# A nanobody interface with a YopX domain protein

The target was a YopX protein domain-containing protein from the Bacillus cereus group, possibly a single domain of it: MRVNYRVWDKENNKWFKPTYEAYKGNLEELLLTANGDLVLRTIDGITHESSFPNRFEKVVFTGLLILKDGIEVAEKDIVHIVGVIPGVEMNDVGIVKFIDGSWMIEKIDGSNGWDLFQEGVEVEVIGNVFENPDLLKY

The starting binder was a nanobody (VHH): EVQLVESGGGLVQAGGSLRLSCAASGFISSIILSGWYRQAPGKQRVVVASITRLDYTMYPDSVKGRFTISRDNAKNTVYLQMNSLKPEDTAVYYCAKLVAGEDFEYHWGQGTQVTVSS

This is the structural model for those sequences.
Amino acid sequence: MRVNYRVWDKENNKWFKPTYEAYKGNLEELLLTANGDLVLRTIDGITHESSFPNRFEKVVFTGLLILKDGIEVAEKDIVHIVGVIPGVEMNDVGIVKFIDGSWMIEKIDGSNGWDLFQEGVEVEVIGNVFENPDLLKY
Amino acid sequence: EVQLVESGGGLVQAGGSLRLSCAASGFISSIILSGWYRQAPGKQRVVVASITRLDYTMYPDSVKGRFTISRDNAKNTVYLQMNSLKPEDTAVYYCAKLVAGEDFEYHWGQGTQVTVSS
Repeated sequence: MRVNYRVWDKENNKWFKPTYEAYKGNLEELLLTANGDLVLRTIDGITHESSFPNRFEKVVFTGLLILKDGIEVAEKDIVHIVGVIPGVEMNDVGIVKFIDGSWMIEKIDGSNGWDLFQEGVEVEVIGNVFENPDLLKY
Repeated sequence: EVQLVESGGGLVQAGGSLRLSCAASGFISSIILSGWYRQAPGKQRVVVASITRLDYTMYPDSVKGRFTISRDNAKNTVYLQMNSLKPEDTAVYYCAKLVAGEDFEYHWGQGTQVTVSS
């Protein structure tokens, strides 16, 4: 199984994207060590993430692909779940979290949640906590 | 390229109502969320209503029960019905659309002034 992840750059307030323009003095890439730590490589060398502990946040993809949108659901995505299963009607917005060994959609207020992986439902990604923090301020 | 144009703002007495409209021109595939934001002088722009593609609506407590967001897909238009208006609702109101792509990108209108007199 491949480990899929992306990194939020809290310093620049955007998803990290590597820059390979060393000829302009712009080299920036993140590498993952065998222990799962981030290492930033620039024209000036290599720096372990311990030197900037508040800059990067790594999040993993869940493996749930929303085919109509071409989006794979990731940790800390904000999602809308709609569906009907026996005895339950779902129409909620929540945050994707890994809780007690499974991917869950936790309601914004921190109450009740739904399994992310279940039949009879439709899931739509409507943002994430990084790009869309205003969706959390209800 | 898309442009968002708000209309329906103006001066209204406290307790009154206004309906804002946000017409989108151009074509945006992958609009996943539409919303209304407001900004009072000297304050940050804050959300007052959002609606998903599947018509789930969200409101902060300050406007819940008074404001209603709705959408007419045939007209490519989003509305904000504002009832029981209060002087603290005075602000510039902005339409926003969130577009899914590599990043989640907001598209903003230029805003419409709403002024609620006491």

The site included target strands bearing His80, Val82, Asn91 to Val93 and Glu124 to Gly127, along with Asp69, Asp134 and Leu135 in helices and Glu131 and Tyr138 in loops. The nanobody met it with its three binding loops (CDR1 to CDR3) and part of its framework. Numbering runs sequentially along each chain and follows no antibody scheme.

All structures and binding outcomes here were computed, and none was measured. A script chose the swaps, and each variant was compared with its parent, the best design up to that point.

## CDR2 and CDR3 at the charged and nonpolar patches

The first variant changed binder arginine 53 to asparagine and phenylalanine 104 to arginine. Arg53, in CDR2, had formed salt bridges with target Asp69 and Glu124. Phe104, in CDR3, had rested on target Val125, Ile126, Gly127 and Glu131, with a backbone hydrogen bond to Glu131. The variant came out behind in the prediction and could not be placed reliably on the target. Lost charge pairing, lost aromatic packing or both could have been responsible.

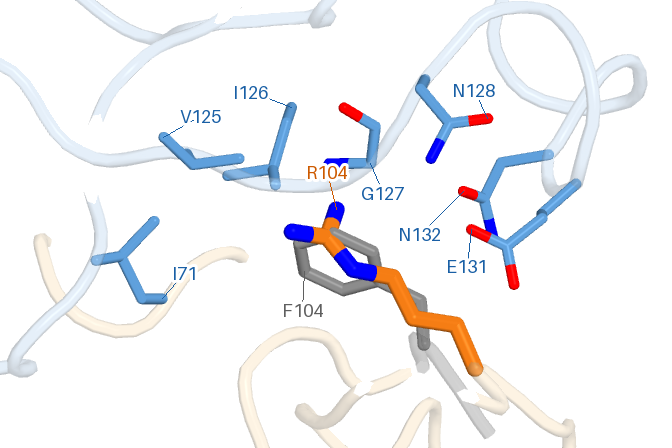
Binder phenylalanine 104 (gray) to arginine (orange), with target residues in blue, including Val125, Ile126, Gly127 and Glu131. The close-ups each come from a single predicted structure, whose polar contacts are dashed; the description keeps to bonds found in a majority of the models.

Next, binder glutamate 102, a CDR3 residue that only grazed target Lys17, was changed to aspartate. The prediction was essentially unchanged, and the parent was kept. The shorter Asp102 held no lasting contact, which suggested that the brush with Lys17 had contributed little.

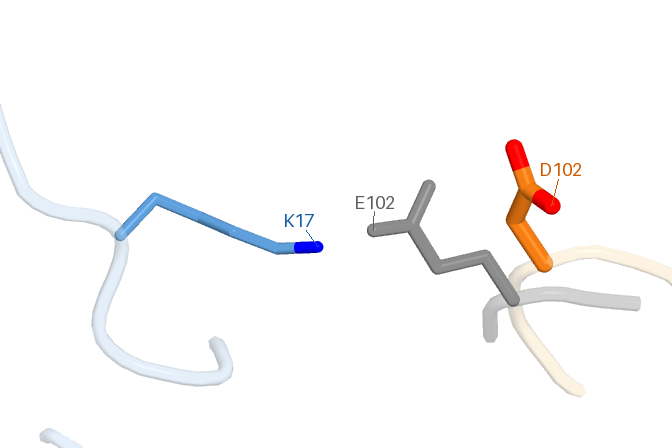
Binder glutamate 102 to aspartate, with target Lys17.

## CDR2 beside His80 and Tyr138

Binder tyrosine 56, which lay against target His80, Asn91, Asp92 and Val93, was swapped to asparagine. This was expected to hurt binding severely, and the swap was dropped. No dependable arrangement of the complex emerged. Asparagine can form hydrogen bonds, but probably could not cover the strand surface as the broad ring had.

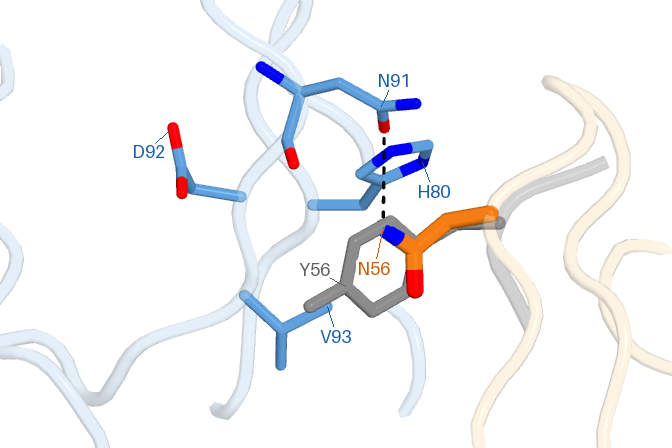
Binder tyrosine 56 to asparagine, with target His80, Asn91, Asp92 and Val93.

Another variant changed binder serine 50, hydrogen-bonded to target Tyr138, to glutamate. It fell far behind the parent in the prediction, and its placement was uncertain. A long, charged side chain may have fitted poorly in the space that serine occupied, and target Asp134 may have repelled it.

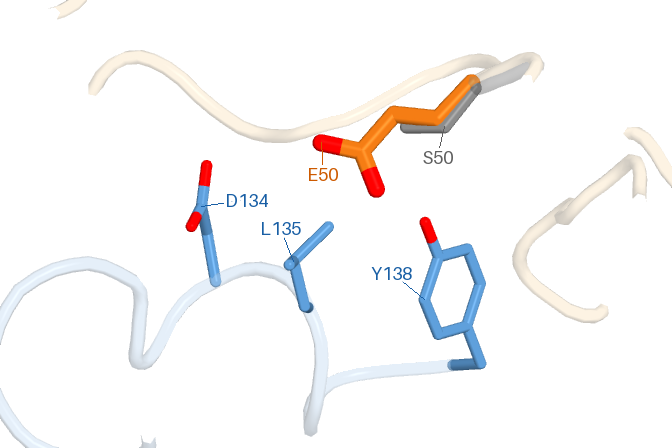
Binder serine 50 to glutamate, overlaid on the parent's pose, with target Asp134, Leu135 and Tyr138.

Binder tyrosine 56 to valine replaced the ring against target His80 and Asn91 to Val93 with a small nonpolar group. Predicted binding suffered greatly, and the model settled on no trustworthy complex. Like asparagine, valine was perhaps unable to span this patch.

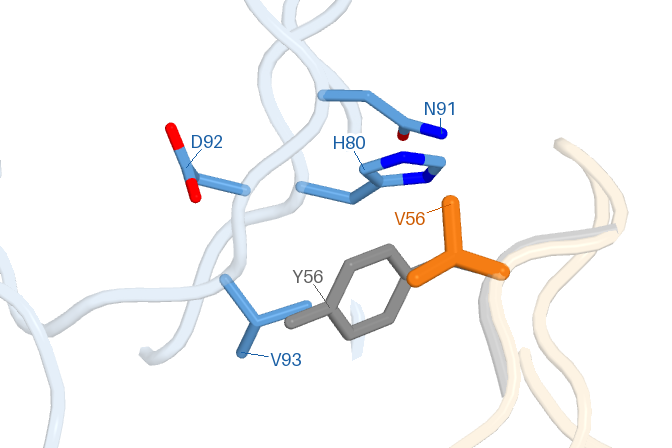
Binder tyrosine 56 to valine, overlaid on the parent's pose, with target His80 and Asn91 to Val93.

Binder tyrosine 56 to isoleucine offered the same target residues a somewhat larger branched side chain. It too came out far behind in the prediction, without a reliable binding geometry, so Tyr56 stayed. Nonpolar character alone seemed insufficient, and tyrosine's flat shape, reach or hydroxyl probably mattered.

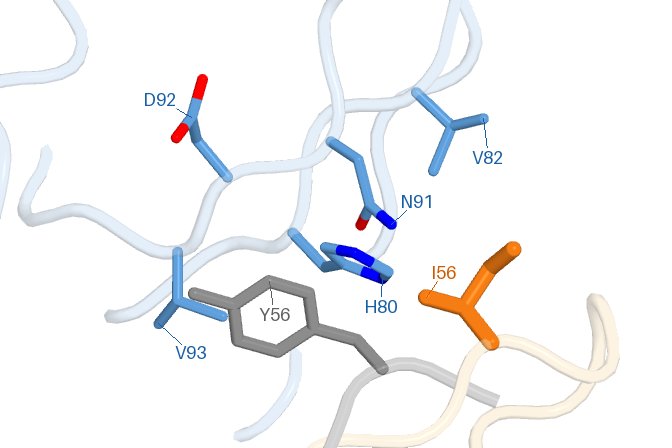
Binder tyrosine 56 to isoleucine, with target His80, Val82 and Asn91 to Val93.

## CDR3 along Val125 to Asp134

Binder tyrosine 106, in light contact with target Asn132 and Asp134, was changed to phenylalanine. The swap was expected to hurt, and it left the docking uncertain. Since only the hydroxyl had been removed, that group probably suited these polar neighbors more than the faint contacts implied.

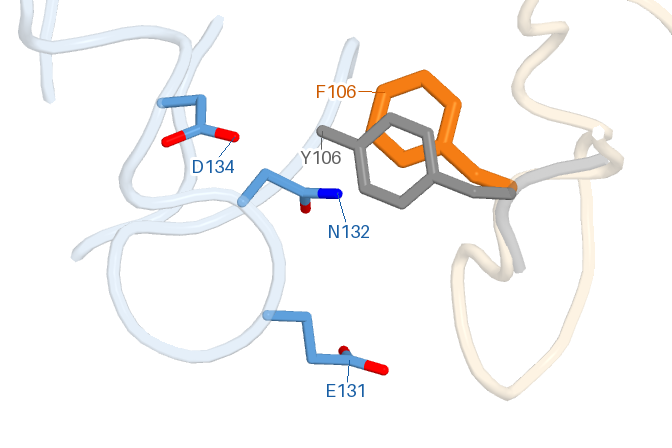
Binder tyrosine 106 to phenylalanine, with target Glu131, Asn132 and Asp134.

Binder phenylalanine 104 to threonine replaced the ring that covered target Val125 to Gly127 and Glu131. This variant trailed in the prediction, leaving the starting design as the parent. Its contacts could not be assigned with confidence, but threonine likely buried less of the nonpolar surface around Ile126.

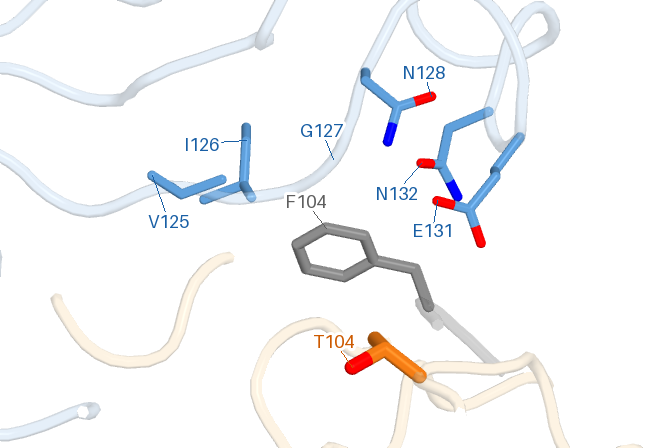
Binder phenylalanine 104 to threonine, overlaid on the parent's pose, with target Val125 to Asn128, Glu131 and Asn132.

## CDR2 and CDR1 across the strands

Binder leucine 54, a CDR2 residue touching target His80 and Val82, was swapped to tryptophan. The variant came out about level in the prediction and was not carried forward. Trp54 kept those contacts and reached target Glu122, Val123 and Glu124, while binder Phe104 gained a backbone hydrogen bond to target Asn132. Wider contact did not by itself improve the design.

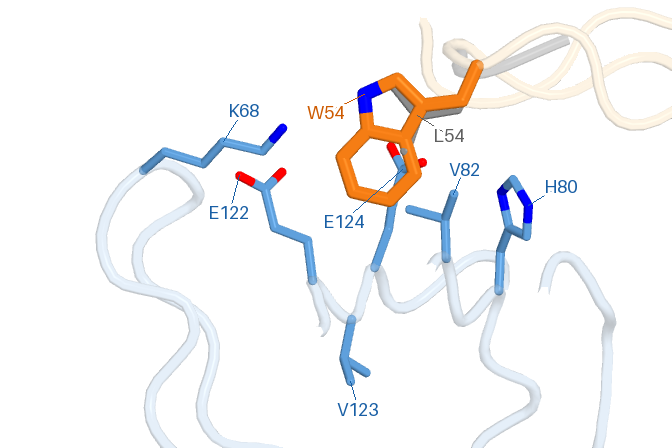
Binder leucine 54 to tryptophan, with target Lys68, His80, Val82 and Glu122 to Glu124.

Binder leucine 54 to lysine put a positive charge at the same position beside target His80 and Val82. It came out ahead in the prediction and became the parent. Lys54 gave up His80, lay along Val82 and Glu122, and formed a salt bridge with Glu122. That pairing, unavailable to leucine or tryptophan, apparently outweighed the nearby positive charge of target Lys68.

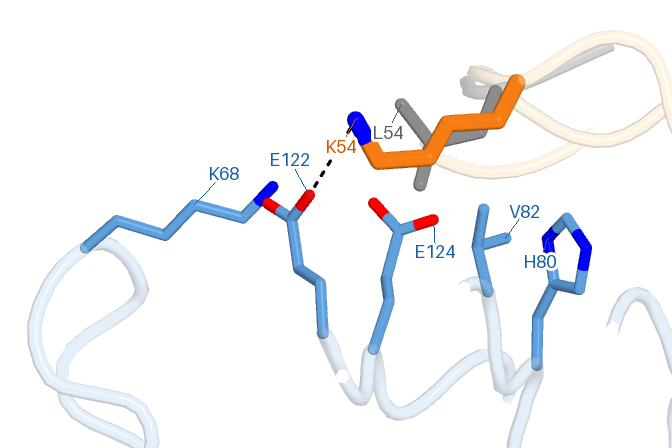
Binder leucine 54 to lysine, with target Lys68, His80, Val82, Glu122 and Glu124.

The following variant combined binder isoleucine 32 to phenylalanine with tyrosine 56 to arginine. Ile32, in CDR1, had touched target Ile126, and Tyr56 had covered target His80 and Asn91 to Val93. The pair was expected to hurt badly and was discarded. No credible pose was found. The earlier swaps made the loss of Tyr56 a likely cause, although the effect of Phe32 could not be separated from it.

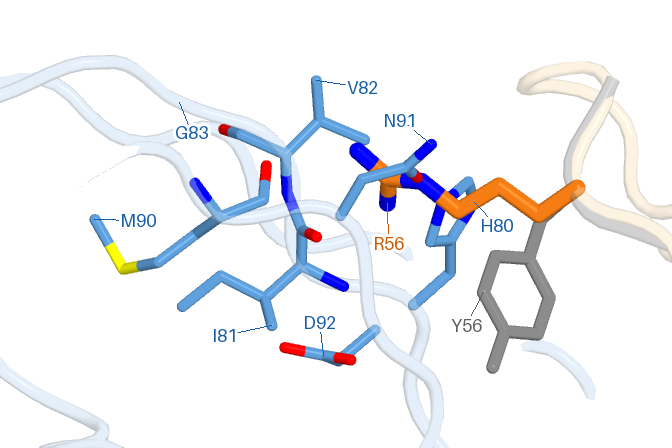
Binder tyrosine 56 to arginine, overlaid on the parent's pose, with target His80 to Gly83 and Met90 to Asp92.

## CDR3 beside Glu131 and Asp134

Binder aspartate 103, whose negative charge sat near target Glu131, was changed to tyrosine. This swap was expected to help, and it joined Lys54 in the parent. Tyr103 nestled against target Lys14, Trp15 and Glu131 and hydrogen-bonded to the Trp15 backbone, while binder Phe104 regained contact with target Ile126. Relief of charge repulsion and the new packing may both have contributed.

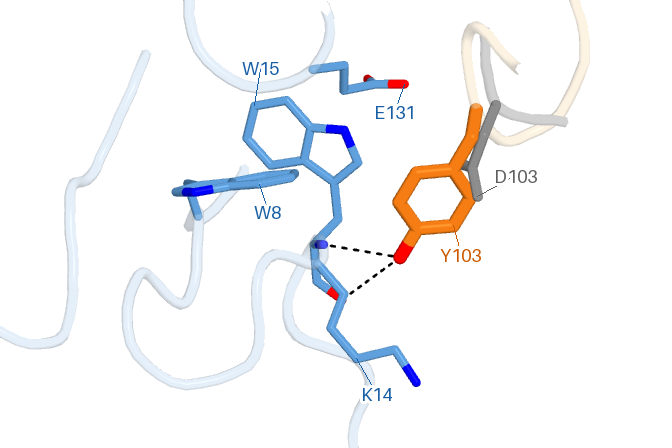
Binder aspartate 103 to tyrosine, with target Trp8, Lys14, Trp15 and Glu131.

Binder tyrosine 106, by now hydrogen-bonded to target Asp134, was swapped to isoleucine. The variant came out behind in the prediction, so tyrosine remained. Ile106 only skimmed target Asp134 and Leu135, and contacts shifted elsewhere. Binder Leu33 lost target Leu135, and binder Thr52 lost its hydrogen bond to target His80, although binder Tyr37 and Val47 gained hydrogen bonds to the target backbone. As with phenylalanine, the missing hydroxyl was a plausible cause.

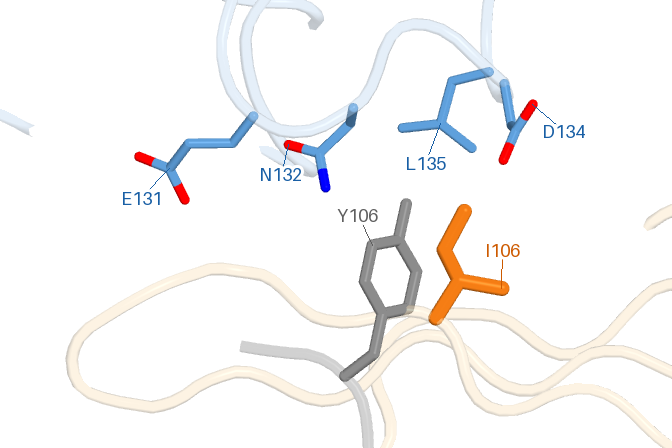
Binder tyrosine 106 to isoleucine, with target Glu131, Asn132, Asp134 and Leu135.

## The surface around Ile126, Leu135 and Tyr138

Binder isoleucine 32 to valine shortened the side chain resting on target Ile126. The variant moved ahead in the prediction and became the parent. Val32 touched the same residue, so the contacts did not explain the gain.

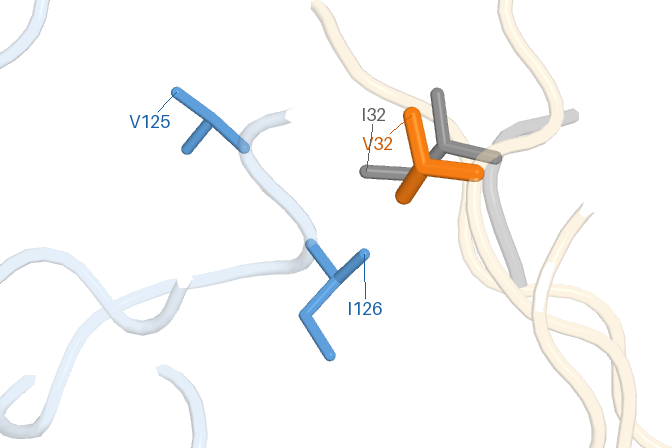
Binder isoleucine 32 to valine, with target Val125 and Ile126.

Binder serine 50 to asparagine was then paired with leucine 98 to isoleucine. Ser50 had hydrogen-bonded to target Tyr138, while Leu98, in CDR3, had made only glancing contact with target Ile126, Asn132 and Leu135. Together the swaps were expected to help, and both were kept. Asn50 preserved the hydrogen bond, and Ile98 settled against Leu135. Binder Phe104 also reached target Ile71, and binder Tyr106 gained packing and a hydrogen bond with target Asn132. A closer CDR3 fit may explain the result, but neither swap could be credited alone.

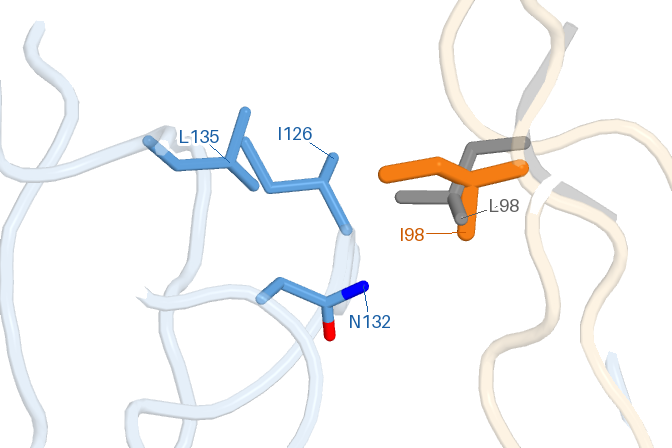
Binder leucine 98 to isoleucine, with target Ile126, Asn132 and Leu135.

## The whole interface

The best design carried Val32, Asn50, Lys54, Ile98 and Tyr103. It came out far ahead of the start in the prediction, with a confidently modelled interface.

Its sequence was: EVQLVESGGGLVQAGGSLRLSCAASGFISSIVLSGWYRQAPGKQRVVVANITRKDYTMYPDSVKGRFTISRDNAKNTVYLQMNSLKPEDTAVYYCAKIVAGEYFEYHWGQGTQVTVSS

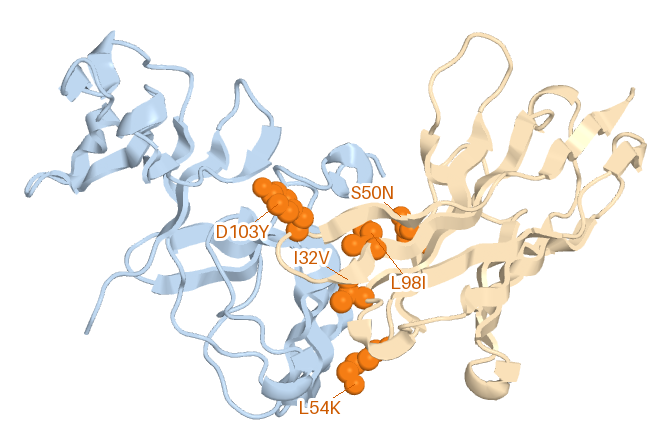
The final complex, with the target in pale blue, the binder in pale orange and the side chains that differ from the start as orange spheres.

The predictions favored a binder built around aromatic side chains: Tyr56 over target His80 and Asn91 to Val93, Phe104 over target Val125 to Gly127, Tyr103 against target Lys14 and Trp15, and Tyr106 hydrogen-bonded to target Asn132 and Asp134. They also favored positive charge in CDR2, where Lys54 paired with target Glu122, and Arg53, never swapped alone, paired with target Asp69 and Glu124. The preferred design placed aliphatic side chains at binder positions 32, 33 and 98 against the target's Ile126 and Leu135 patch, with a small, neutral hydrogen-bonding residue at position 50 facing target Tyr138.

On the binder, the predictions argued most strongly against replacing Tyr56 or putting glutamate at position 50. They also disfavored losing the ring at 104, removing the hydroxyl at 106, and leaving aspartate at 103 beside target Glu131.